# Minibinder variants against ribosomal protein bL21

The target is bL21 from Bacillota, a protein of the large ribosomal subunit. Its site is a group of strands and adjoining loops, offering hydrophobic side chains, polar side chains and exposed backbone.

Target sequence: MYAIIMTGGKQYRVSEGDTLRVEKLPAEVGEKVVLDKVLAVGEGADLKVGNPYVEGAKVTASVQAQDKAPKIIVFKYKPKKNYRRKQGHRQPYTQLQIEKIEIQ

Starting binder sequence: QSADTVILAFEIIKDGLKPTVSKKDVKEFARLAKNFENNPTKRTFRKILRFMLYLIKKLKKTDKDKLRKARRLYNGLFKLFQMFQ

Co-folded model of the target and the binder:
Amino acid sequence: MYAIIMTGGKQYRVSEGDTLRVEKLPAEVGEKVVLDKVLAVGEGADLKVGNPYVEGAKVTASVQAQDKAPKIIVFKYKPKKNYRRKQGHRQPYTQLQIEKIEIQ
Amino acid sequence: QSADTVILAFEIIKDGLKPTVSKKDVKEFARLAKNFENNPTKRTFRKILRFMLYLIKKLKKTDKDKLRKARRLYNGLFKLFQMFQ
């Protein structure tokens, strides 16, 4: 069974047992979270599509980690000052273990 | 529904097709899905729907289970197409 979920303005295709990194959620490691913004659910030969969300669908996940992605270099260019400034950036993320996909 | 949602849904459909149609037909679906990804329009989406109808036509006499599965996949895609603006 698959679901397409929306969280943090991004979409993810998930199945039970997957791990994934999403935009940071306000949750503790080990906490269970419910993702109820489900755009579509697929099982075998069935695809249920929401408008925009599938009613009664939810995805239950556990928070495995709250961390930051590897550093990337972000240049800030300010033409009036005509300089380059190197700024390291690490995107915050929540790592989830997908436990269950349900439709009621 | 955004093009990104549609592209993710195509991966679900492809996985449903793998046990249902030939490897060659799965590859053709993947090619059409990539064409939509490169140019996400109703026209490129409609080509995928037409290919699914072709697959359904091929399956009519081969396996009742596979035919039913292909029709269900098509119905889901058609609903997604109607929402894609």
């Amino acid at each position: 069974m698959y679901a397409i979920i929306m969280t943090g303005g991004k979409q993810y295709r998930v199945s039970e047992g997957d791990t994934l990194r999403v935009e940071k959620l306000p949750a503790e490691v080990g906490e269970k979270v419910v993702l109820d913004k489900v755009l579509a659910v697929g099982e075998g030969a069935d695809l249920k599509v929401g408008n925009p969300y599938v009613e009664g669908a939810k995805v239950t996940a556990s928070v495995q980690a709250q961390d930051k992605a590897p550093k990337i270099i972000v240049f800030k260019y300010k033409p009036k000052k005509n300089y380059r400034r190197k700024q390291g950036h690490r995107q915050p993320y929540t790592q989830l273990q997908i436990e269950k996909i349900e439709i009621q | 529904q955004s093009a990104d949602t549609v592209i993710l849904a195509f991966e679900i459909i492809k996985d449903g097709l793998k046990p249902t149609v030939s490897k060659k037909d799965v590859k053709e679906f993947a090619r059409l899905a990539k064409n939509f990804e490169n140019n996400p329009t109703k026209r490129t989406f409609r080509k995928i729907l037409r290919f699914m109808l072709y697959l359904i036509k091929k399956l009519k006499k081969t396996d009742k289970d596979k035919l039913r599965k292909a029709r269900r996949l098509y119905n889901g895609l058609f609903k997604l197409f109607q929402m894609f603006q």

The binder meets the site mainly through helix 1 and helix 4. Every structure described here, and every gain, loss or tie, is a computational estimate rather than a measurement. Each design is compared with the parent sequence, meaning the best one up to that point. Residues belong to the binder unless identified as the target's.

## The start of helix 1 and the face of helix 4

The first design is Asp4→Glu + Lys23→Ala. Asp4 grazes target Gln11, while Lys23, in helix 2, has no stable contact. Under these changes, predicted binding is essentially unaffected, and neither is kept. Glu4 packs against target Gln11, but extra reach with the same charge seems to add little.

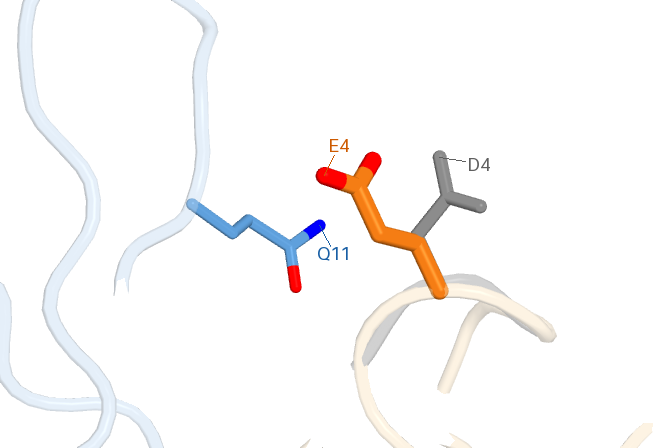
Asp4→Glu beside target Gln11, with the old side chain in gray, the new one in orange and the target in blue. These views use one predicted model apiece and draw its polar contacts as dashes; the description keeps to bonds found in a majority of the models.

Leu73→Ile alters a helix 4 residue that rests on target Ala45. The computed affinity drops sharply, and leucine stays. The variant has no reliable placement on the target. Isoleucine branches close to the backbone, which may suit neither the helix nor its fit against the loop.

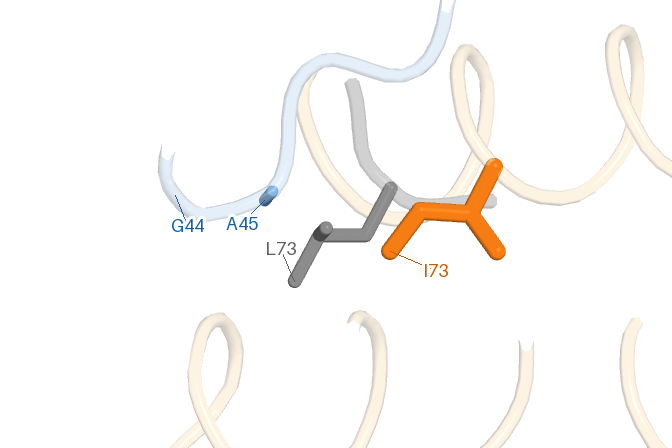
Leu73→Ile with target Gly44 and Ala45.

Asp4→Tyr + Leu77→Asp replaces residues that lightly touch target Gln11 and Leu47, respectively. Set against the parent sequence, this variant comes out far behind in predicted affinity. Its binding geometry is uncertain. Aspartate may put a charge where helix 4 needs hydrophobic packing, though the tyrosine could also contribute.

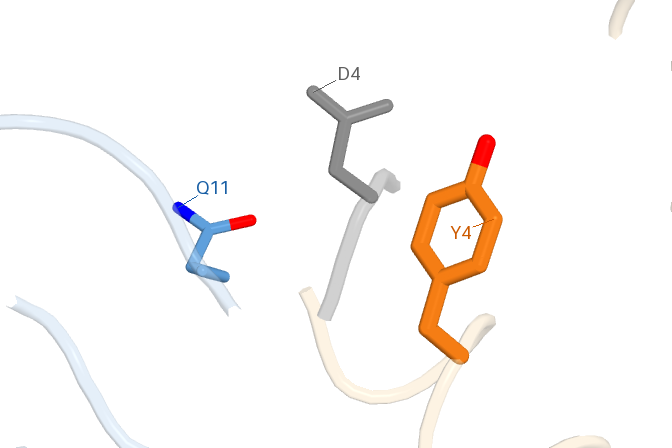
Asp4→Tyr near target Gln11, with the variant laid onto the earlier design's pose.

Asp4→Met + Leu67→Ser changes the aspartate at the edge of target Gln11 and a helix 4 leucine with no lasting target contact. Modelled binding is much better, and this becomes the parent sequence. Met4 packs against target Gln11, Leu8 adds packing against target Arg13, and Ser67 stays off the interface. An uncharged, flexible chain plausibly lies along glutamine better than an acid does, but the two changes cannot be credited separately.

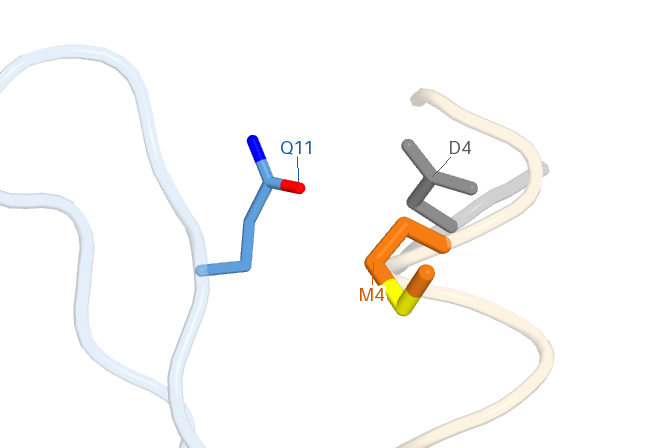
Asp4→Met with target Gln11.

## Along target Arg13 and the Gly44–Ala45 loop

Glu11→Ser shortens a helix 1 side chain lying against target Arg13. The expected affinity moves downward, so glutamate stays. Ser11 hydrogen-bonds to that arginine, including through backbone, but Asp15 loses its hydrogen bond and packing with target Tyr2. The new bonds apparently do not repay those losses.

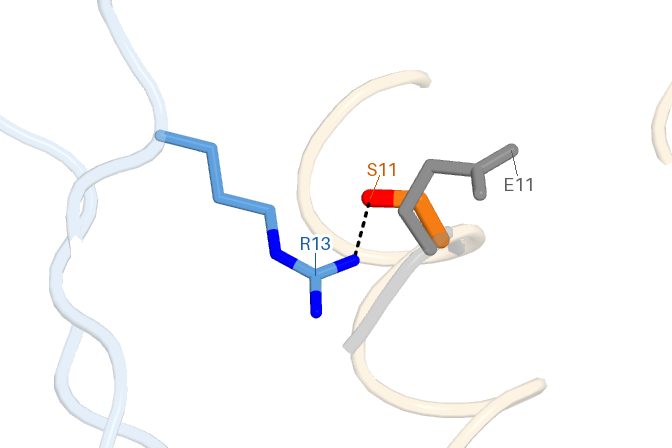
Glu11→Ser with target Arg13.

Gly76→Met adds a side chain where helix 4 skims target Leu47 and Val49. The variant falls far behind the parent sequence in predicted affinity. No dependable bound arrangement emerges. Glycine probably allows a close approach that leaves no room for methionine, even beside hydrophobic partners.

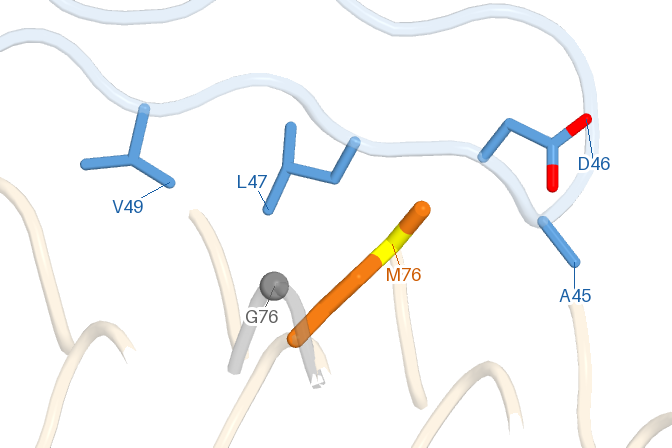
Gly76→Met with target Ala45, Asp46, Leu47 and Val49.

Gly16→Gln + Arg72→Lys involves both helices. Gly16 in helix 1 brushes target Gly44, while Arg72 packs against target Ala45 and Asp46 and forms a salt bridge with the latter. Predicted binding is worse, and the pair is set aside. Gln16 packs against target Gly44 and hydrogen-bonds to its backbone, but Lys72 hardly reaches target Ala45, and Ile12 leaves target Leu47. The lost salt bridge is a likely cost, since lysine lacks arginine's reach and broad charged group.

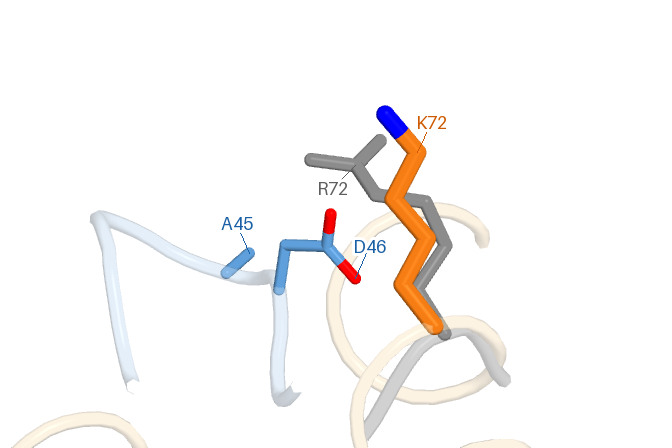
Arg72→Lys with target Ala45 and Asp46.

## Helix 1 and the loop that follows it

Thr20→Leu sits late in helix 1, where threonine makes no persistent target contact. The computed affinity moves upward, and the change joins the parent sequence. Leu20 also stays clear of the target, although distant Thr5 gains hydrogen bonding to target Gln11. Leucine's stronger helix preference may help, but local contacts do not explain the result.

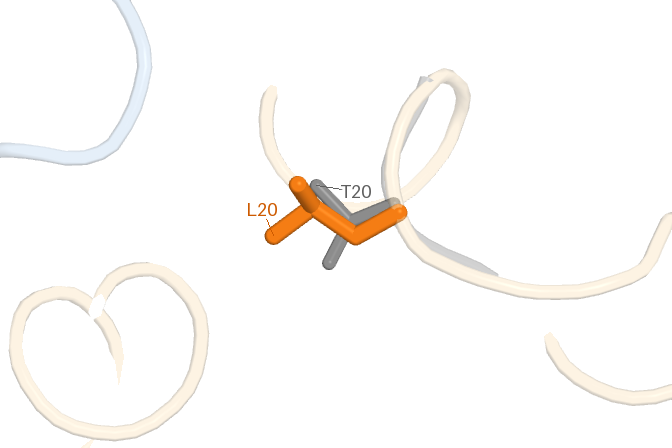
Thr20→Leu, with no target residue close enough to be drawn.

Met4→Leu exchanges the side chain resting on target Gln11. Predicted affinity comes out about even with the parent sequence, which keeps methionine. Leucine packs against the same glutamine, suggesting that either nonpolar chain serves.

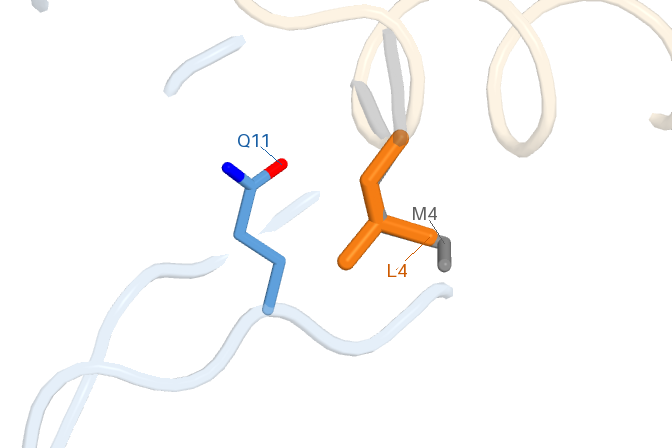
Met4→Leu with target Gln11.

Leu8→Asn + Met83→Ser makes two hydrophobic positions polar. Leu8 lies against target Ile4, Gln11, Tyr12 and Arg13, and Met83 in helix 4 against target Asn51. Modelled binding is much worse, and both originals stay. Asn8 still touches target Ile4 and hydrogen-bonds to target Arg13, while Ser83 loses contact. Giving up leucine's broad coverage of the strands probably matters, though its share is not isolated.

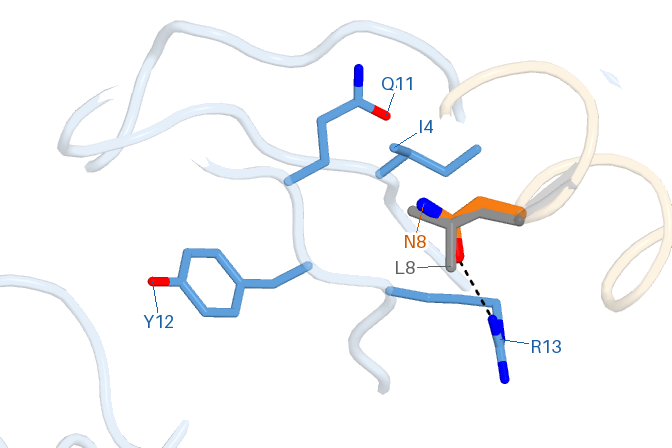
Leu8→Asn with target Ile4, Gln11, Tyr12 and Arg13.

Ser22→Pro changes a loop residue with no regular partner on the target. The expected affinity hardly moves, and serine is retained. Proline makes no stable contact either, and the loop appears to tolerate its rigidity.

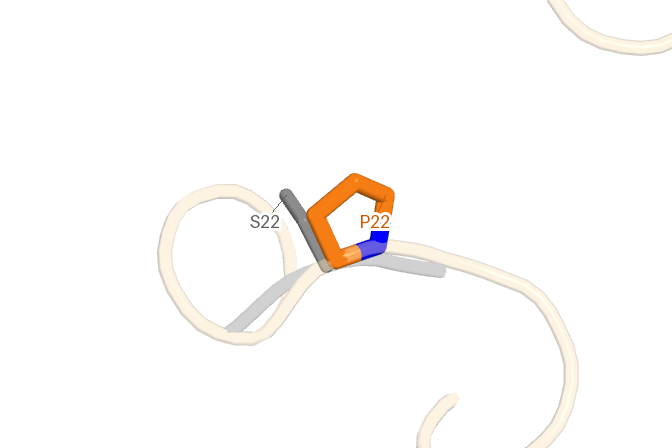
Ser22→Pro, with no target residue near enough to show.

Glu11→Asn + Leu77→Pro replaces the glutamate against target Arg13 and the leucine just touching target Leu47. In predicted affinity, the variant trails the parent sequence by a wide margin. It cannot be placed confidently on the target. Proline lacks the backbone hydrogen-bond donor a helix needs and may distort helix 4, while shortening residue 11 may add to the cost.

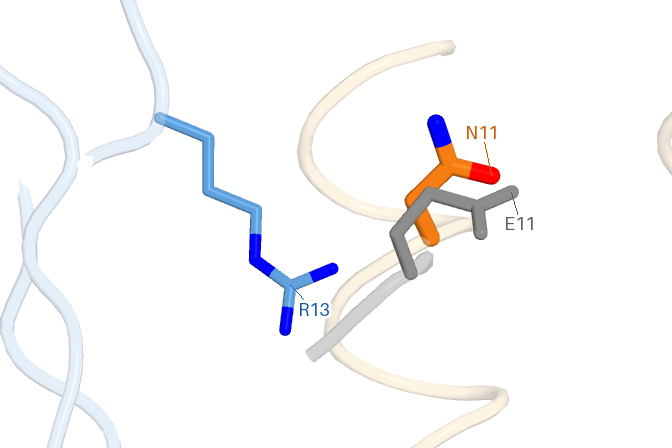
Glu11→Asn with target Arg13.

## Both helices around target Gly44 to Leu47

Lys69→Met removes the charge from a helix 4 residue packed against target Ala45. Computed binding is largely unaffected, and lysine stays. Met69 keeps that contact and Lys79 gains packing against target Val49, while Thr5 loses its hydrogen bonding to target Gln11. The aliphatic part of residue 69 seems to matter more than its charge.

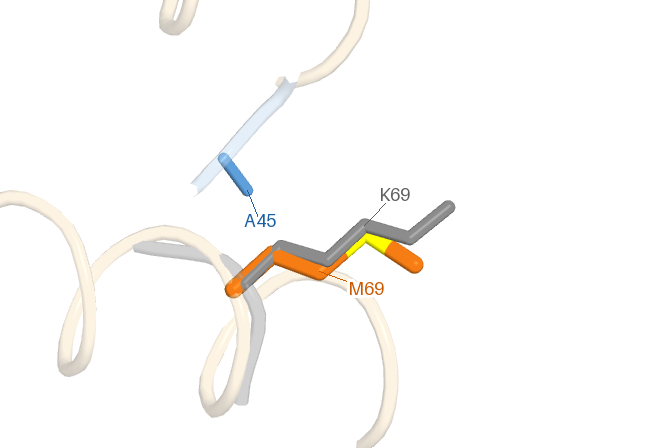
Lys69→Met with target Ala45.

Gly16→Gln now comes alone, at the glycine that brushes target Gly44. The predicted affinity rises, and the change is carried forward. Gln16 hydrogen-bonds to the backbone of target Gly44 and Asp46. Leu73 gains packing against target Asp46, and Met83 against target Val49, while Ile12 leaves target Leu47 and Leu73 loses a backbone hydrogen bond with target Ala45. The long amide appears well suited to this exposed backbone, which points to Arg72→Lys as the liability in the earlier pairing.

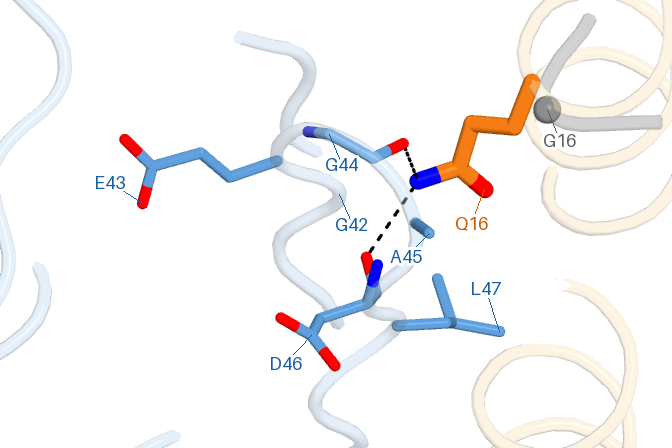
Gly16→Gln with target residues Gly42 through Leu47.

Met4→Ser + Lys69→Phe changes the residues packed against target Gln11 and Ala45, respectively. Modelled affinity comes out far behind that of the parent sequence. Phe69 keeps its contact, but Ser4 scarcely reaches target Gln11, and Ser2 and Thr5 stop hydrogen-bonding to that glutamine. Thr5 gains packing against target Ile4, and Asp15 a salt bridge with target Arg13. Loosening around target Gln11 is a plausible cause, although phenylalanine's bulk cannot be excluded.

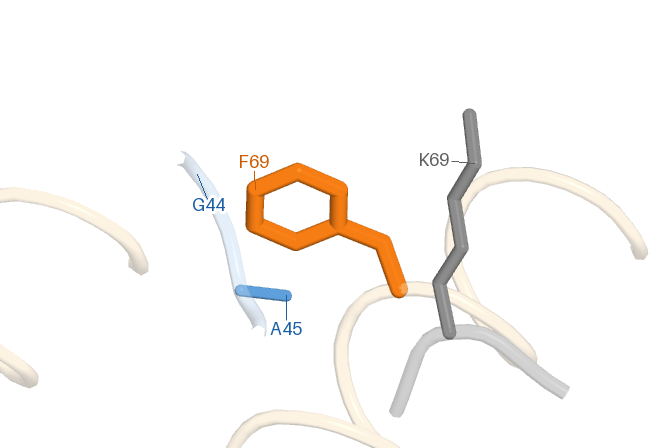
Lys69→Phe with target Gly44 and Ala45.

Ala9→Val enlarges a helix 1 residue in faint contact with target Ile4 and Leu47. Predicted binding is worse, so alanine stays. Val9 packs against both, and Asp15 forms a salt bridge with target Arg13, but Leu8 loses its packing with that arginine and Leu73 with target Asp46. The added bulk may wedge neighboring side chains away.

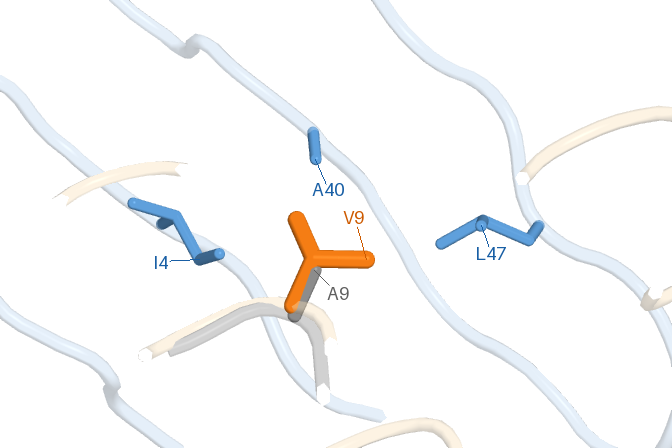
Ala9→Val with target Ile4, Ala40 and Leu47.

Leu73→Met replaces the leucine now lying against target Ala45 and Asp46. The computed affinity stays about level, and the parent sequence stands. Met73 packs against target Ala45 and makes a backbone-to-backbone hydrogen bond with it. Ile12 regains target Leu47, Asp15 pairs with target Arg13, and Gln16 packs against target Gly44 but loses its bond to target Asp46. Unlike isoleucine, methionine and leucine are unbranched at the beta carbon, which may explain why both fit.

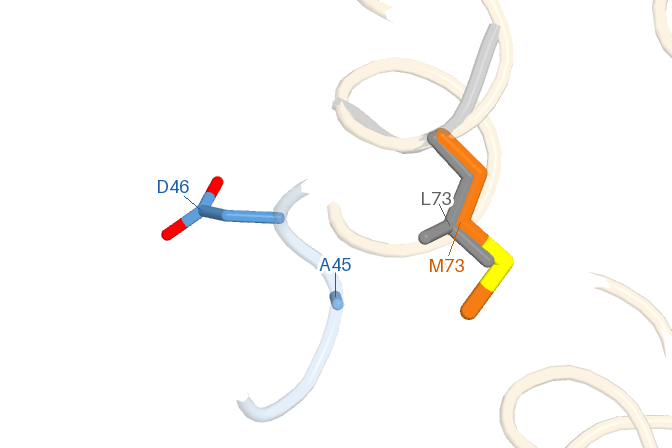
Leu73→Met with target Ala45 and Asp46.

## The interface as a whole

The best design carries Asp4→Met + Gly16→Gln + Thr20→Leu + Leu67→Ser. It is predicted to bind far better than the start, with a confidently modelled interface.

Final sequence: QSAMTVILAFEIIKDQLKPLVSKKDVKEFARLAKNFENNPTKRTFRKILRFMLYLIKKLKKTDKDKSRKARRLYNGLFKLFQMFQ

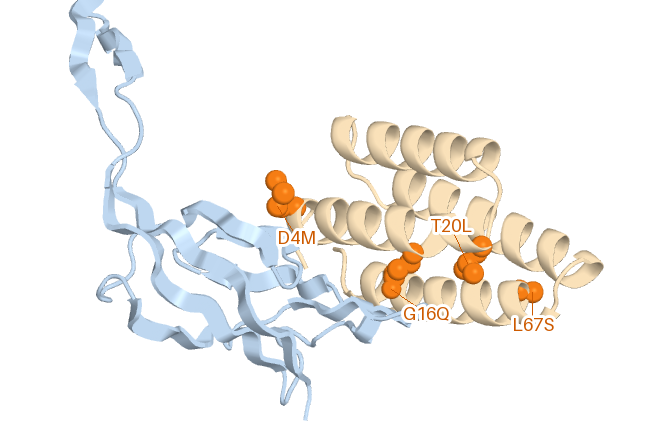
The final complex, with the target in pale blue, the binder in pale orange and side chains that differ from the start as orange spheres.

On the strands, the predictions favor a hydrophobic helix face with polar edges. Leu8 and Ile12 cover target Ile4 and its neighbors, and Ile13 meets target Leu47. Methionine or leucine at position 4 lies along target Gln11, which also hydrogen-bonds with Ser2 and Thr5. Glu11 rests against target Arg13, and Asp15 bonds to target Tyr2.

Around the loops, they favor glutamine at 16 for backbone hydrogen bonds, arginine at 72 for target Asp46, and leucine or methionine at 73. Lysine or methionine serves at 69, while Leu80 and Met83 cover target Val49. Away from the interface, leucine is preferred to threonine at 20.

They argue against added bulk at Ala9 or Gly76, beta branching at 73 and shortening Glu11. On evidence from paired changes only, they also disfavor small polar residues at 4, 8 and 83, and aspartate or proline at 77.